# Fitting a minibinder to an IDEAL domain protein

The target, an IDEAL domain-containing protein from Exiguobacterium, offers a site where methionines, leucines and aromatic rings lie among glutamates and arginines. A binder must cover the greasy surface while placing its own charges among neighbors of both signs. Ours is a two-helix minibinder of 67 residues.

Target sequence: MTERKQRFLRRILTYYTLKRRESKWIIDYWLRNDSKLEQVHFVQNAMFAPKAMIITTYGFDADPFLFKKGEVKTTDPEKAYHDIRLTDEPLYIELNFQGMMMDDEYLSLLEENPFRPEVAVEPKLADAAMNFIAATVNRQEEERLVRLIDEALDARDKHRFQSLSDELRIIRSQL

Starting binder: SREKFEKQIQALKNIFFDVARDAYYEAERKGDFNEETYEELRELLKDLAEDLEKLVEMLEEEEEEEQ

This is the structural model for those sequences.
Amino acid sequence: MTERKQRFLRRILTYYTLKRRESKWIIDYWLRNDSKLEQVHFVQNAMFAPKAMIITTYGFDADPFLFKKGEVKTTDPEKAYHDIRLTDEPLYIELNFQGMMMDDEYLSLLEENPFRPEVAVEPKLADAAMNFIAATVNRQEEERLVRLIDEALDARDKHRFQSLSDELRIIRSQL
Amino acid sequence: SREKFEKQIQALKNIFFDVARDAYYEAERKGDFNEETYEELRELLKDLAEDLEKLVEMLEEEEEEEQ
């Protein structure tokens, strides 16, 4: 886990520019201190946690930097750097960068935020989201079936071709 | 209210992040995590993220028109 966090953070420093340059000191510190990095939890909505940090890169519209410890907040990465060096507490970090929703390394590191309030999605919005999800799933399944049908034709596998074609017909009828 | 609407949009995005995290975790747990399966999962989640962004844009436009 710590090795995966290190690899991800090195990639962030390589391909992105932090809005606050001093935030690099914090990330470099974590890269040199495995025990500290083990206490870093990547989450969404970090500001609900008792000890939290936001770090943002250029290309993402969010606070450049924020550090919270209890009721005390600072926008100064240097003050945060000194605190994290002197303490051994779980830290919840919200890292904002362009393309994060499509970043598989980040998504696999992401943890559930136990401090996040539970907000029920209104039925109208939930229905709209379910329709988009269903359409996306059907589109992807149709593309998969087309590829497999082509493979079955190349292999001259009649039974597989007929089975896959029947599945494709069903998916297309669900439009 | 605008604040309530924005909380709903954030809740929807949080559901995406939760689903995406769980999908990668399940793929690794089952032990059938190979390059082809990984790419298919990545493509699905990429399309879902794009569709979610379109949905958010549509909902924001509807909210502005109703005001």

All structures and effects on binding described here are computed, not measured. Each variant is built on the running best and compared with it. Replaced residues always belong to the binder, and the partners they contact belong to the target.

## The hydrophobic center and its surroundings

We begin with leucine in place of Phe17 and alanine in place of Leu59. Phe17 rests against Gln44, Met101, Leu107 and Leu110, while Leu59 meets Leu125. The variant ranks far worse, and the calculation cannot place it reliably on the target. Both replacements remove nonpolar bulk, so either could be responsible.

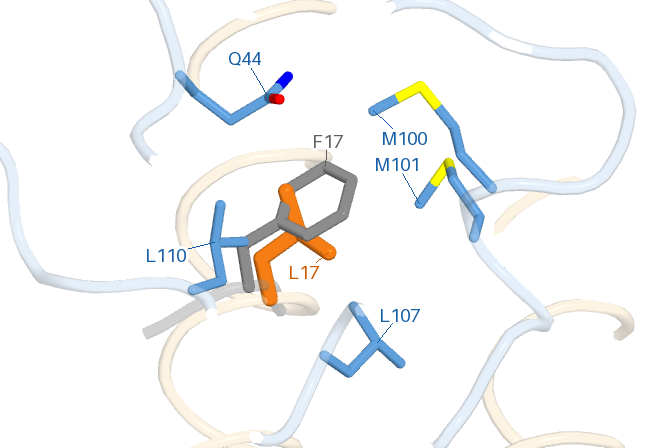
Leucine in place of Phe17 near target Gln44, Met101, Leu107 and Leu110, with the old side chain gray, the new one orange and target residues blue. In every panel, a dashed line is a polar contact in that particular model; the text counts only contacts that most of the models share.

The next variant has phenylalanine in place of Lys4, serine in place of Phe17, alanine in place of Glu40 and valine in place of Asp51. The charged originals form salt bridges with Glu122, Arg147 and Arg139, respectively, and Asp51 also contacts Phe132 and Thr136. Predicted binding is greatly reduced, with no dependable binding geometry. Giving up both charge pairs and a central ring plausibly costs too much.

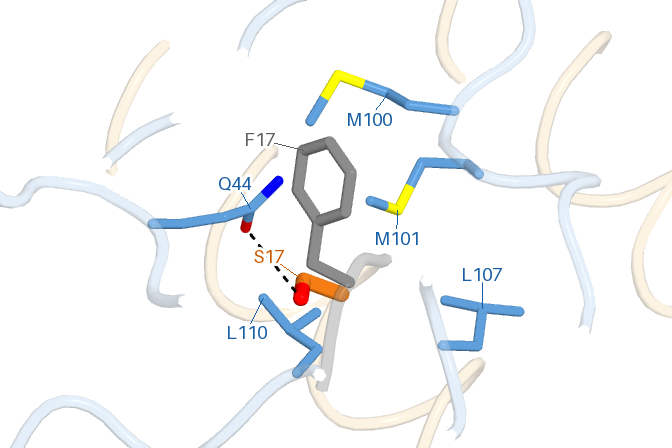
Serine in place of Phe17 near target Gln44, Met101, Leu107 and Leu110.

Now take glycine in place of Ala11, serine in place of Asn14, methionine in place of Phe17 and glycine in place of Asp51. Ala11 touches Val119, Asn14 hydrogen-bonds to Asn45 and leans on Arg116, and the other two sit as just described. This combination ranks better and becomes the running best. Ser14 keeps the bond to Asn45, the glycines make little contact, and Met17 lies against Gln44, Met100, Met101 and Tyr106. Methionine's long, flexible chain may suit this patch, but no replacement can be credited alone.

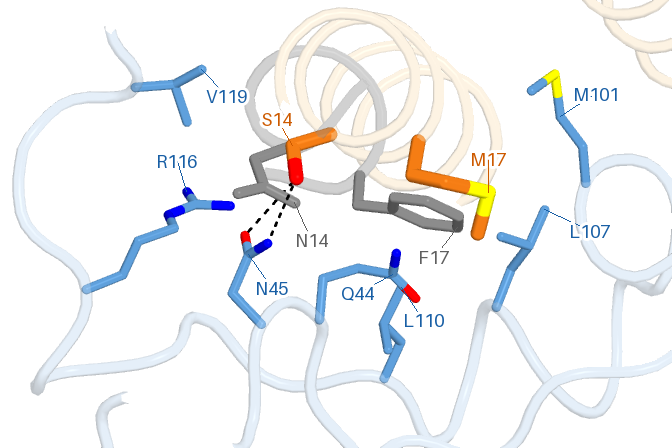
Methionine in place of Phe17 and serine in place of Asn14, near target Gln44, Asn45, Met101 and Arg116.

## Contacts along both helices

Proline in place of Gln8 comes with histidine in place of Phe16, lysine in place of Arg21 and aspartate in place of Glu36. Gln8 touches Val121 and bonds to the backbone of Glu122. Phe16 sits among Met101, Ala129, Phe132 and Ile133, Arg21 bonds to the backbone of Leu110, and Glu36 pairs with Arg147. The calculation strongly disfavors the set and settles on no clear complex. Proline can disrupt a helix and histidine is polar for such greasy surroundings, making both suspects.

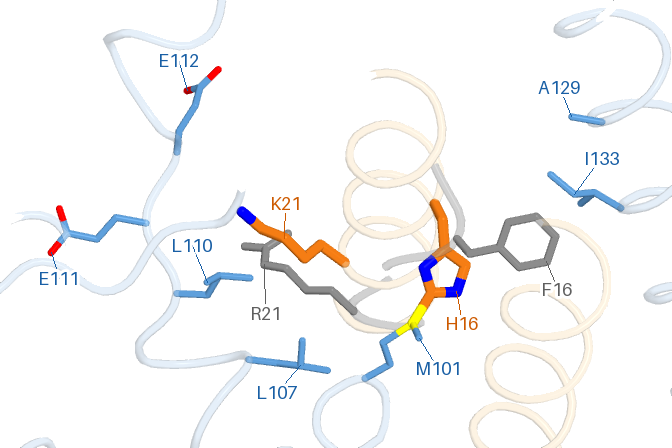
Lysine in place of Arg21 and histidine in place of Phe16, near target Met101, Leu110, Ala129 and Ile133.

Another variant puts lysine in place of Gln8, the partner of Val121 and Glu122, and isoleucine in place of Leu45, which touches Met102 and Leu107. Predicted affinity decreases sharply. Lys8 gains a salt bridge to Glu122 but loses the backbone bond and Val121, while Ile45 no longer reaches Leu107. A new charge pair apparently need not make up for a poorer fit.

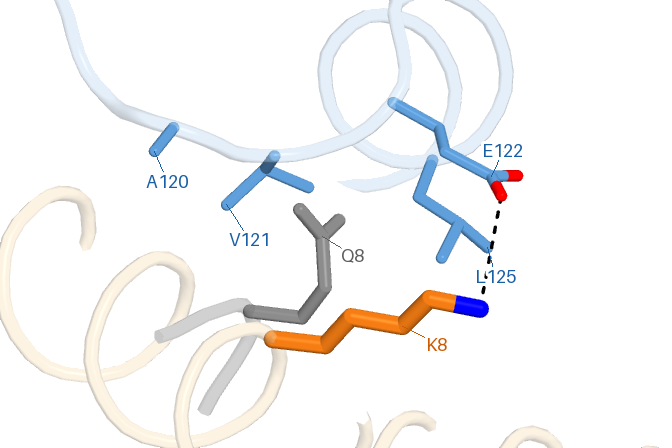
Lysine in place of Gln8 near target Ala120, Val121 and Glu122.

Consider glutamine in place of Glu36, whose carboxylate pairs with Arg147 but also lies near the negative Glu151. The replacement is predicted to be helpful and is carried forward. Gln36 still rests on Arg147, and the binder's Lys30 gains a salt bridge to Glu141. Relief from repulsion by Glu151 may outweigh the lost pairing with Arg147.

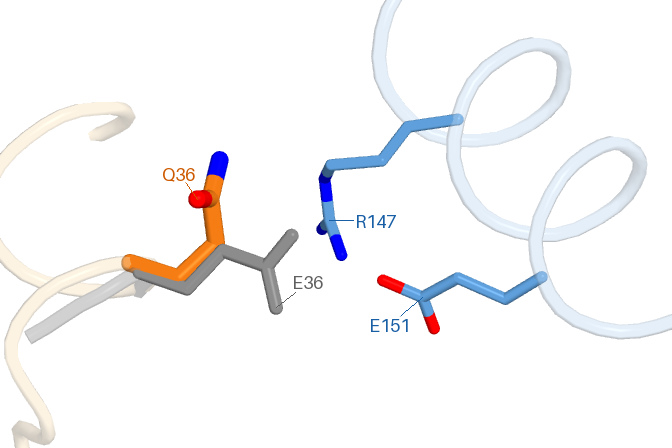
Glutamine in place of Glu36 near target Arg147 and Glu151.

Next come alanine in place of Arg42, which only grazes Met102, and methionine in place of Leu52, which contacts Met101. Predicted binding is essentially unchanged, so the running best stands. Ala42 has no lasting partner and Met52 keeps the contact with Met101, suggesting that a similar nonpolar chain serves equally well.

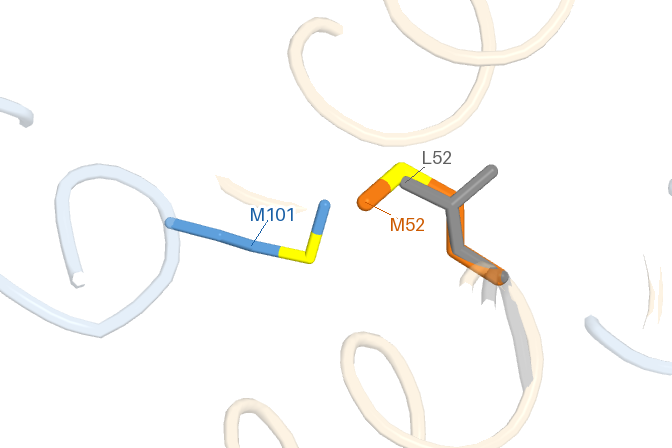
Methionine in place of Leu52 beside target Met101.

## Around the target's Leu110 and Glu122

Glutamate in place of Lys7 is paired with valine in place of Arg21. Lys7 has no regular partner, whereas Arg21 lies on Leu110 and bonds to its backbone. The pair ranks about level and is not kept. Glu7 also stays clear of the target, and Val21 touches Leu110 without the hydrogen bond, which therefore seems dispensable.

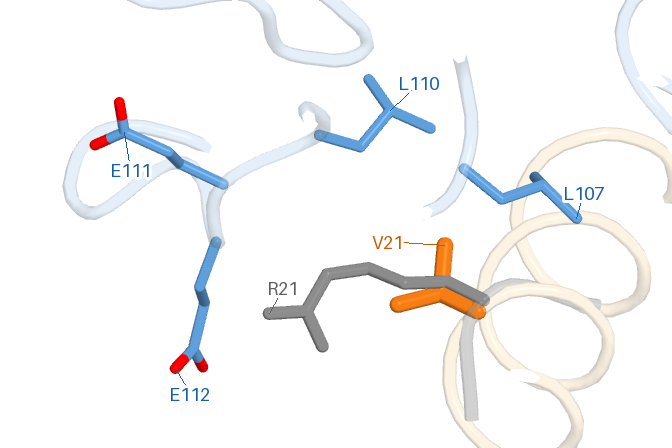
Valine in place of Arg21 near target Leu110, Glu111 and Glu112.

With phenylalanine in place of Arg21, the same neighbor of Leu110 changes alone. This is predicted to be very harmful. The ring still touches Leu110, but the binder's Lys30 loses its bridge to Glu141. Since valine does without the backbone bond, the likelier trouble is a broad, rigid ring shifting the binder.

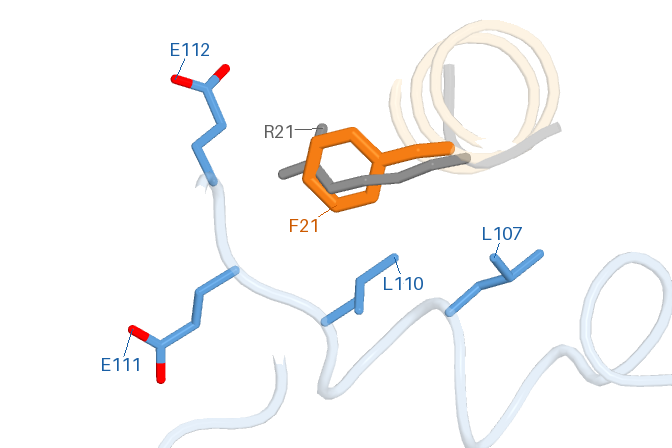
Phenylalanine in place of Arg21 near target Leu107, Leu110 and Glu112.

A broader variant combines methionine in place of Gln8, alanine in place of Leu44, histidine in place of Leu45 and histidine in place of Leu55. Gln8 bonds to the Glu122 backbone. Leu44 covers Thr136, Val137 and Gln140, Leu45 meets Met102 and Leu107, and Leu55 touches Ala129. It ranks much worse, and its position on the target is uncertain. Losing the glutamine amide and several leucines together may erode too much of the interface.

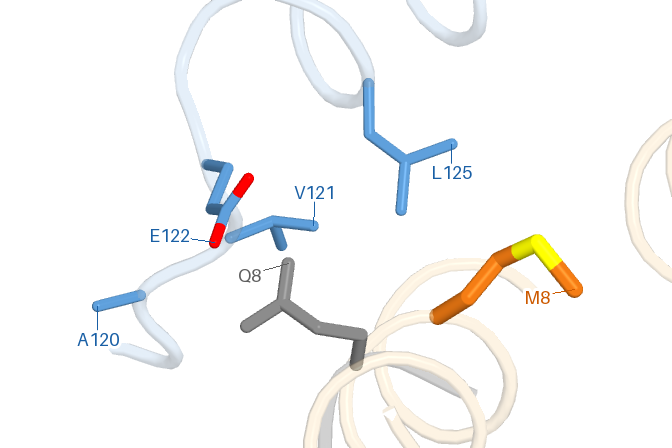
Methionine in place of Gln8 near target Val121 and Glu122, with the variant overlaid on the earlier design's pose.

## The long target helix and the edges of the site

Here we have arginine in place of Lys30 and aspartate in place of Glu40. Lys30 pairs with Glu141 close to the positive Arg144. Glu40 touches Arg144, pairs with Arg147 and bonds through its backbone to Gln140. Predicted affinity increases, making this the running best. Both salt bridges and the backbone bond survive, and the contact with Arg144 passes to Arg30. Arginines can stack despite their like charge, which may help, though the shorter acid could matter too.

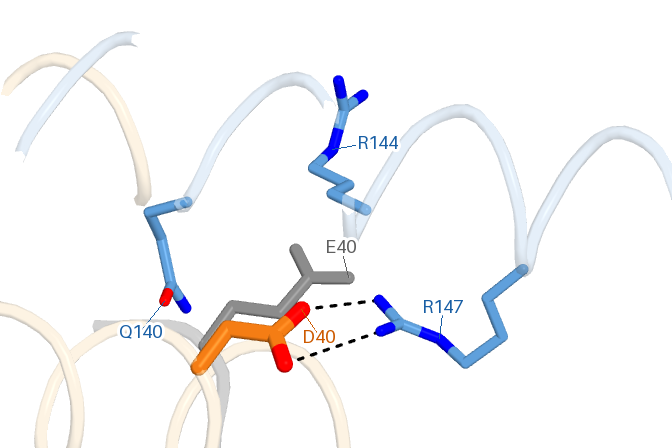
Aspartate in place of Glu40 near target Gln140, Arg144 and Arg147.

Histidine in place of Leu41, which brushes Asp104, accompanies histidine in place of Leu55, the neighbor of Ala129. Together they are predicted to be harmless but bring no gain, and are left behind. His41 hydrogen-bonds to Asp104, and His55 spreads over Ala128, Ala129 and Phe132. These positions seem able to accommodate a polar ring.

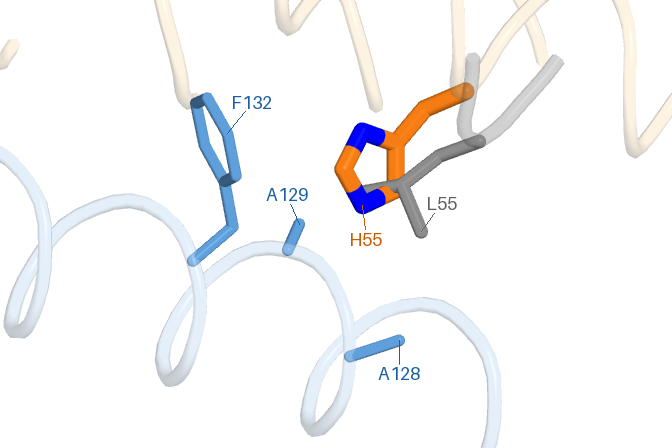
Histidine in place of Leu55 near target Ala128, Ala129 and Phe132.

Serine in place of Leu41 changes that light contact with Asp104 on its own. The calculation heavily disfavors it. Ser41 has no steady partner, but so small a loss hardly explains the result. Leucine or histidine may supply bulk that supports the binder's own fold.

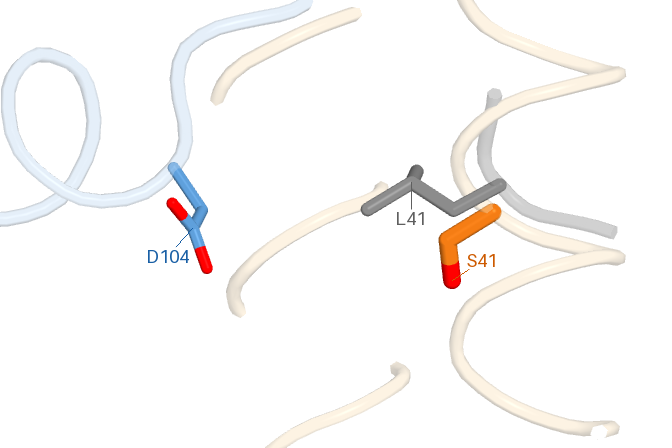
Serine in place of Leu41 near target Asp104.

Now consider phenylalanine in place of Asp18 and threonine in place of Asp40, acids that pair with Arg116 and Arg147, respectively. Predicted binding is much reduced. Phe18 contacts Gln44, Leu110, Glu111 and Glu112, and Thr40 hydrogen-bonds to Arg147, but both salt bridges are gone. The added surface is largely polar and probably compensates poorly.

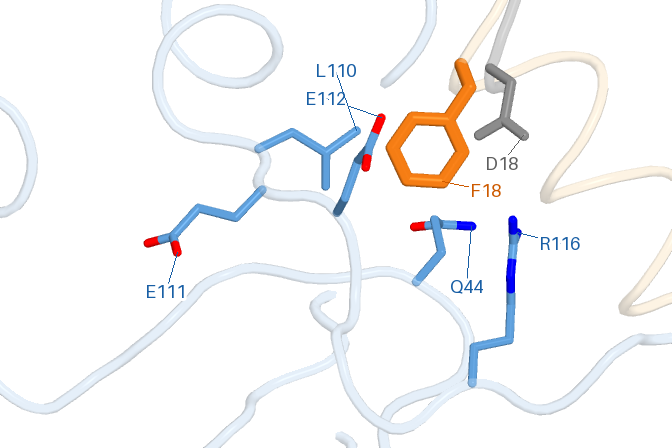
Phenylalanine in place of Asp18 near target Gln44, Leu110, Glu112 and Arg116.

Asparagine in place of Leu55 alters the side chain resting on Ala129. This variant ranks far worse. Asn55 scarcely reaches Ala129, so a small amide probably fails to cover a surface that leucine and histidine both can.

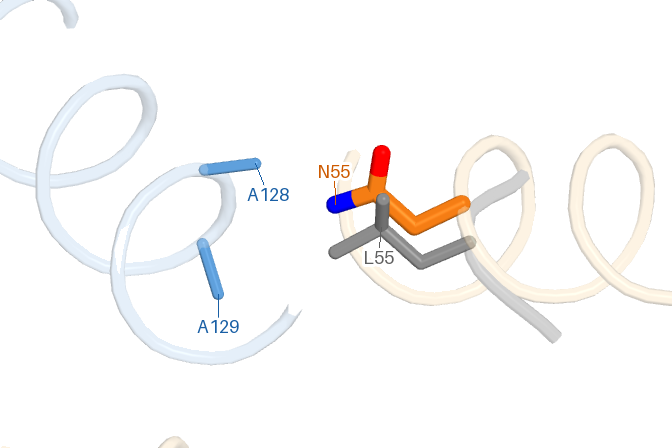
Asparagine in place of Leu55 near target Ala128 and Ala129.

Isoleucine in place of Tyr25 changes a residue that hydrogen-bonds to the backbone of Ser108. Predicted affinity holds steady, and the running best is retained. Ile25 makes no persistent contact, suggesting that the bond contributes little.

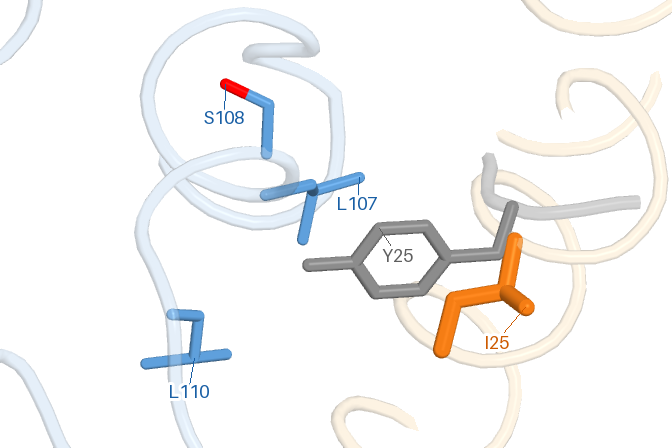
Isoleucine in place of Tyr25 near target Leu107, Ser108 and Leu110.

## What the site asks of a binder

The overall best ranks far better than the start and has a confidently predicted interface. It carries the replacements Gly11, Ser14, Met17, Arg30, Gln36, Asp40 and Gly51.

Final binder: SREKFEKQIQGLKSIFMDVARDAYYEAERRGDFNEQTYEDLRELLKDLAEGLEKLVEMLEEEEEEEQ

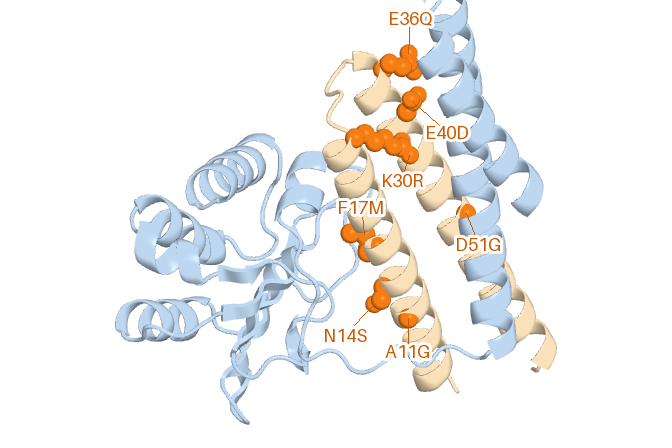
The final complex, with the target pale blue, the binder pale orange and side chains that differ from the start as orange spheres.

The predictions favor a nonpolar center, with the binder's Phe16, Met17 and Leu52 around target Met101, and its Leu44 and Leu45 against target Val137 and Leu107. Binder position 55 needs enough bulk to cover Ala129, and position 41 also appears to want a sizeable side chain.

Around that center, they favor glutamine at binder position 8 for the Glu122 backbone, acids at 18 and 40 facing Arg116 and Arg147, arginine at 30 facing Glu141, and a neutral amide at 36 near Glu151. Except for position 36, these preferences come from combined replacements and are less certain. Binder positions 7, 25 and 42 appear permissive.

The clearest things to avoid, according to the calculation, are phenylalanine at binder position 21, serine at 41, asparagine at 55 and a negative charge beside the target's Glu151.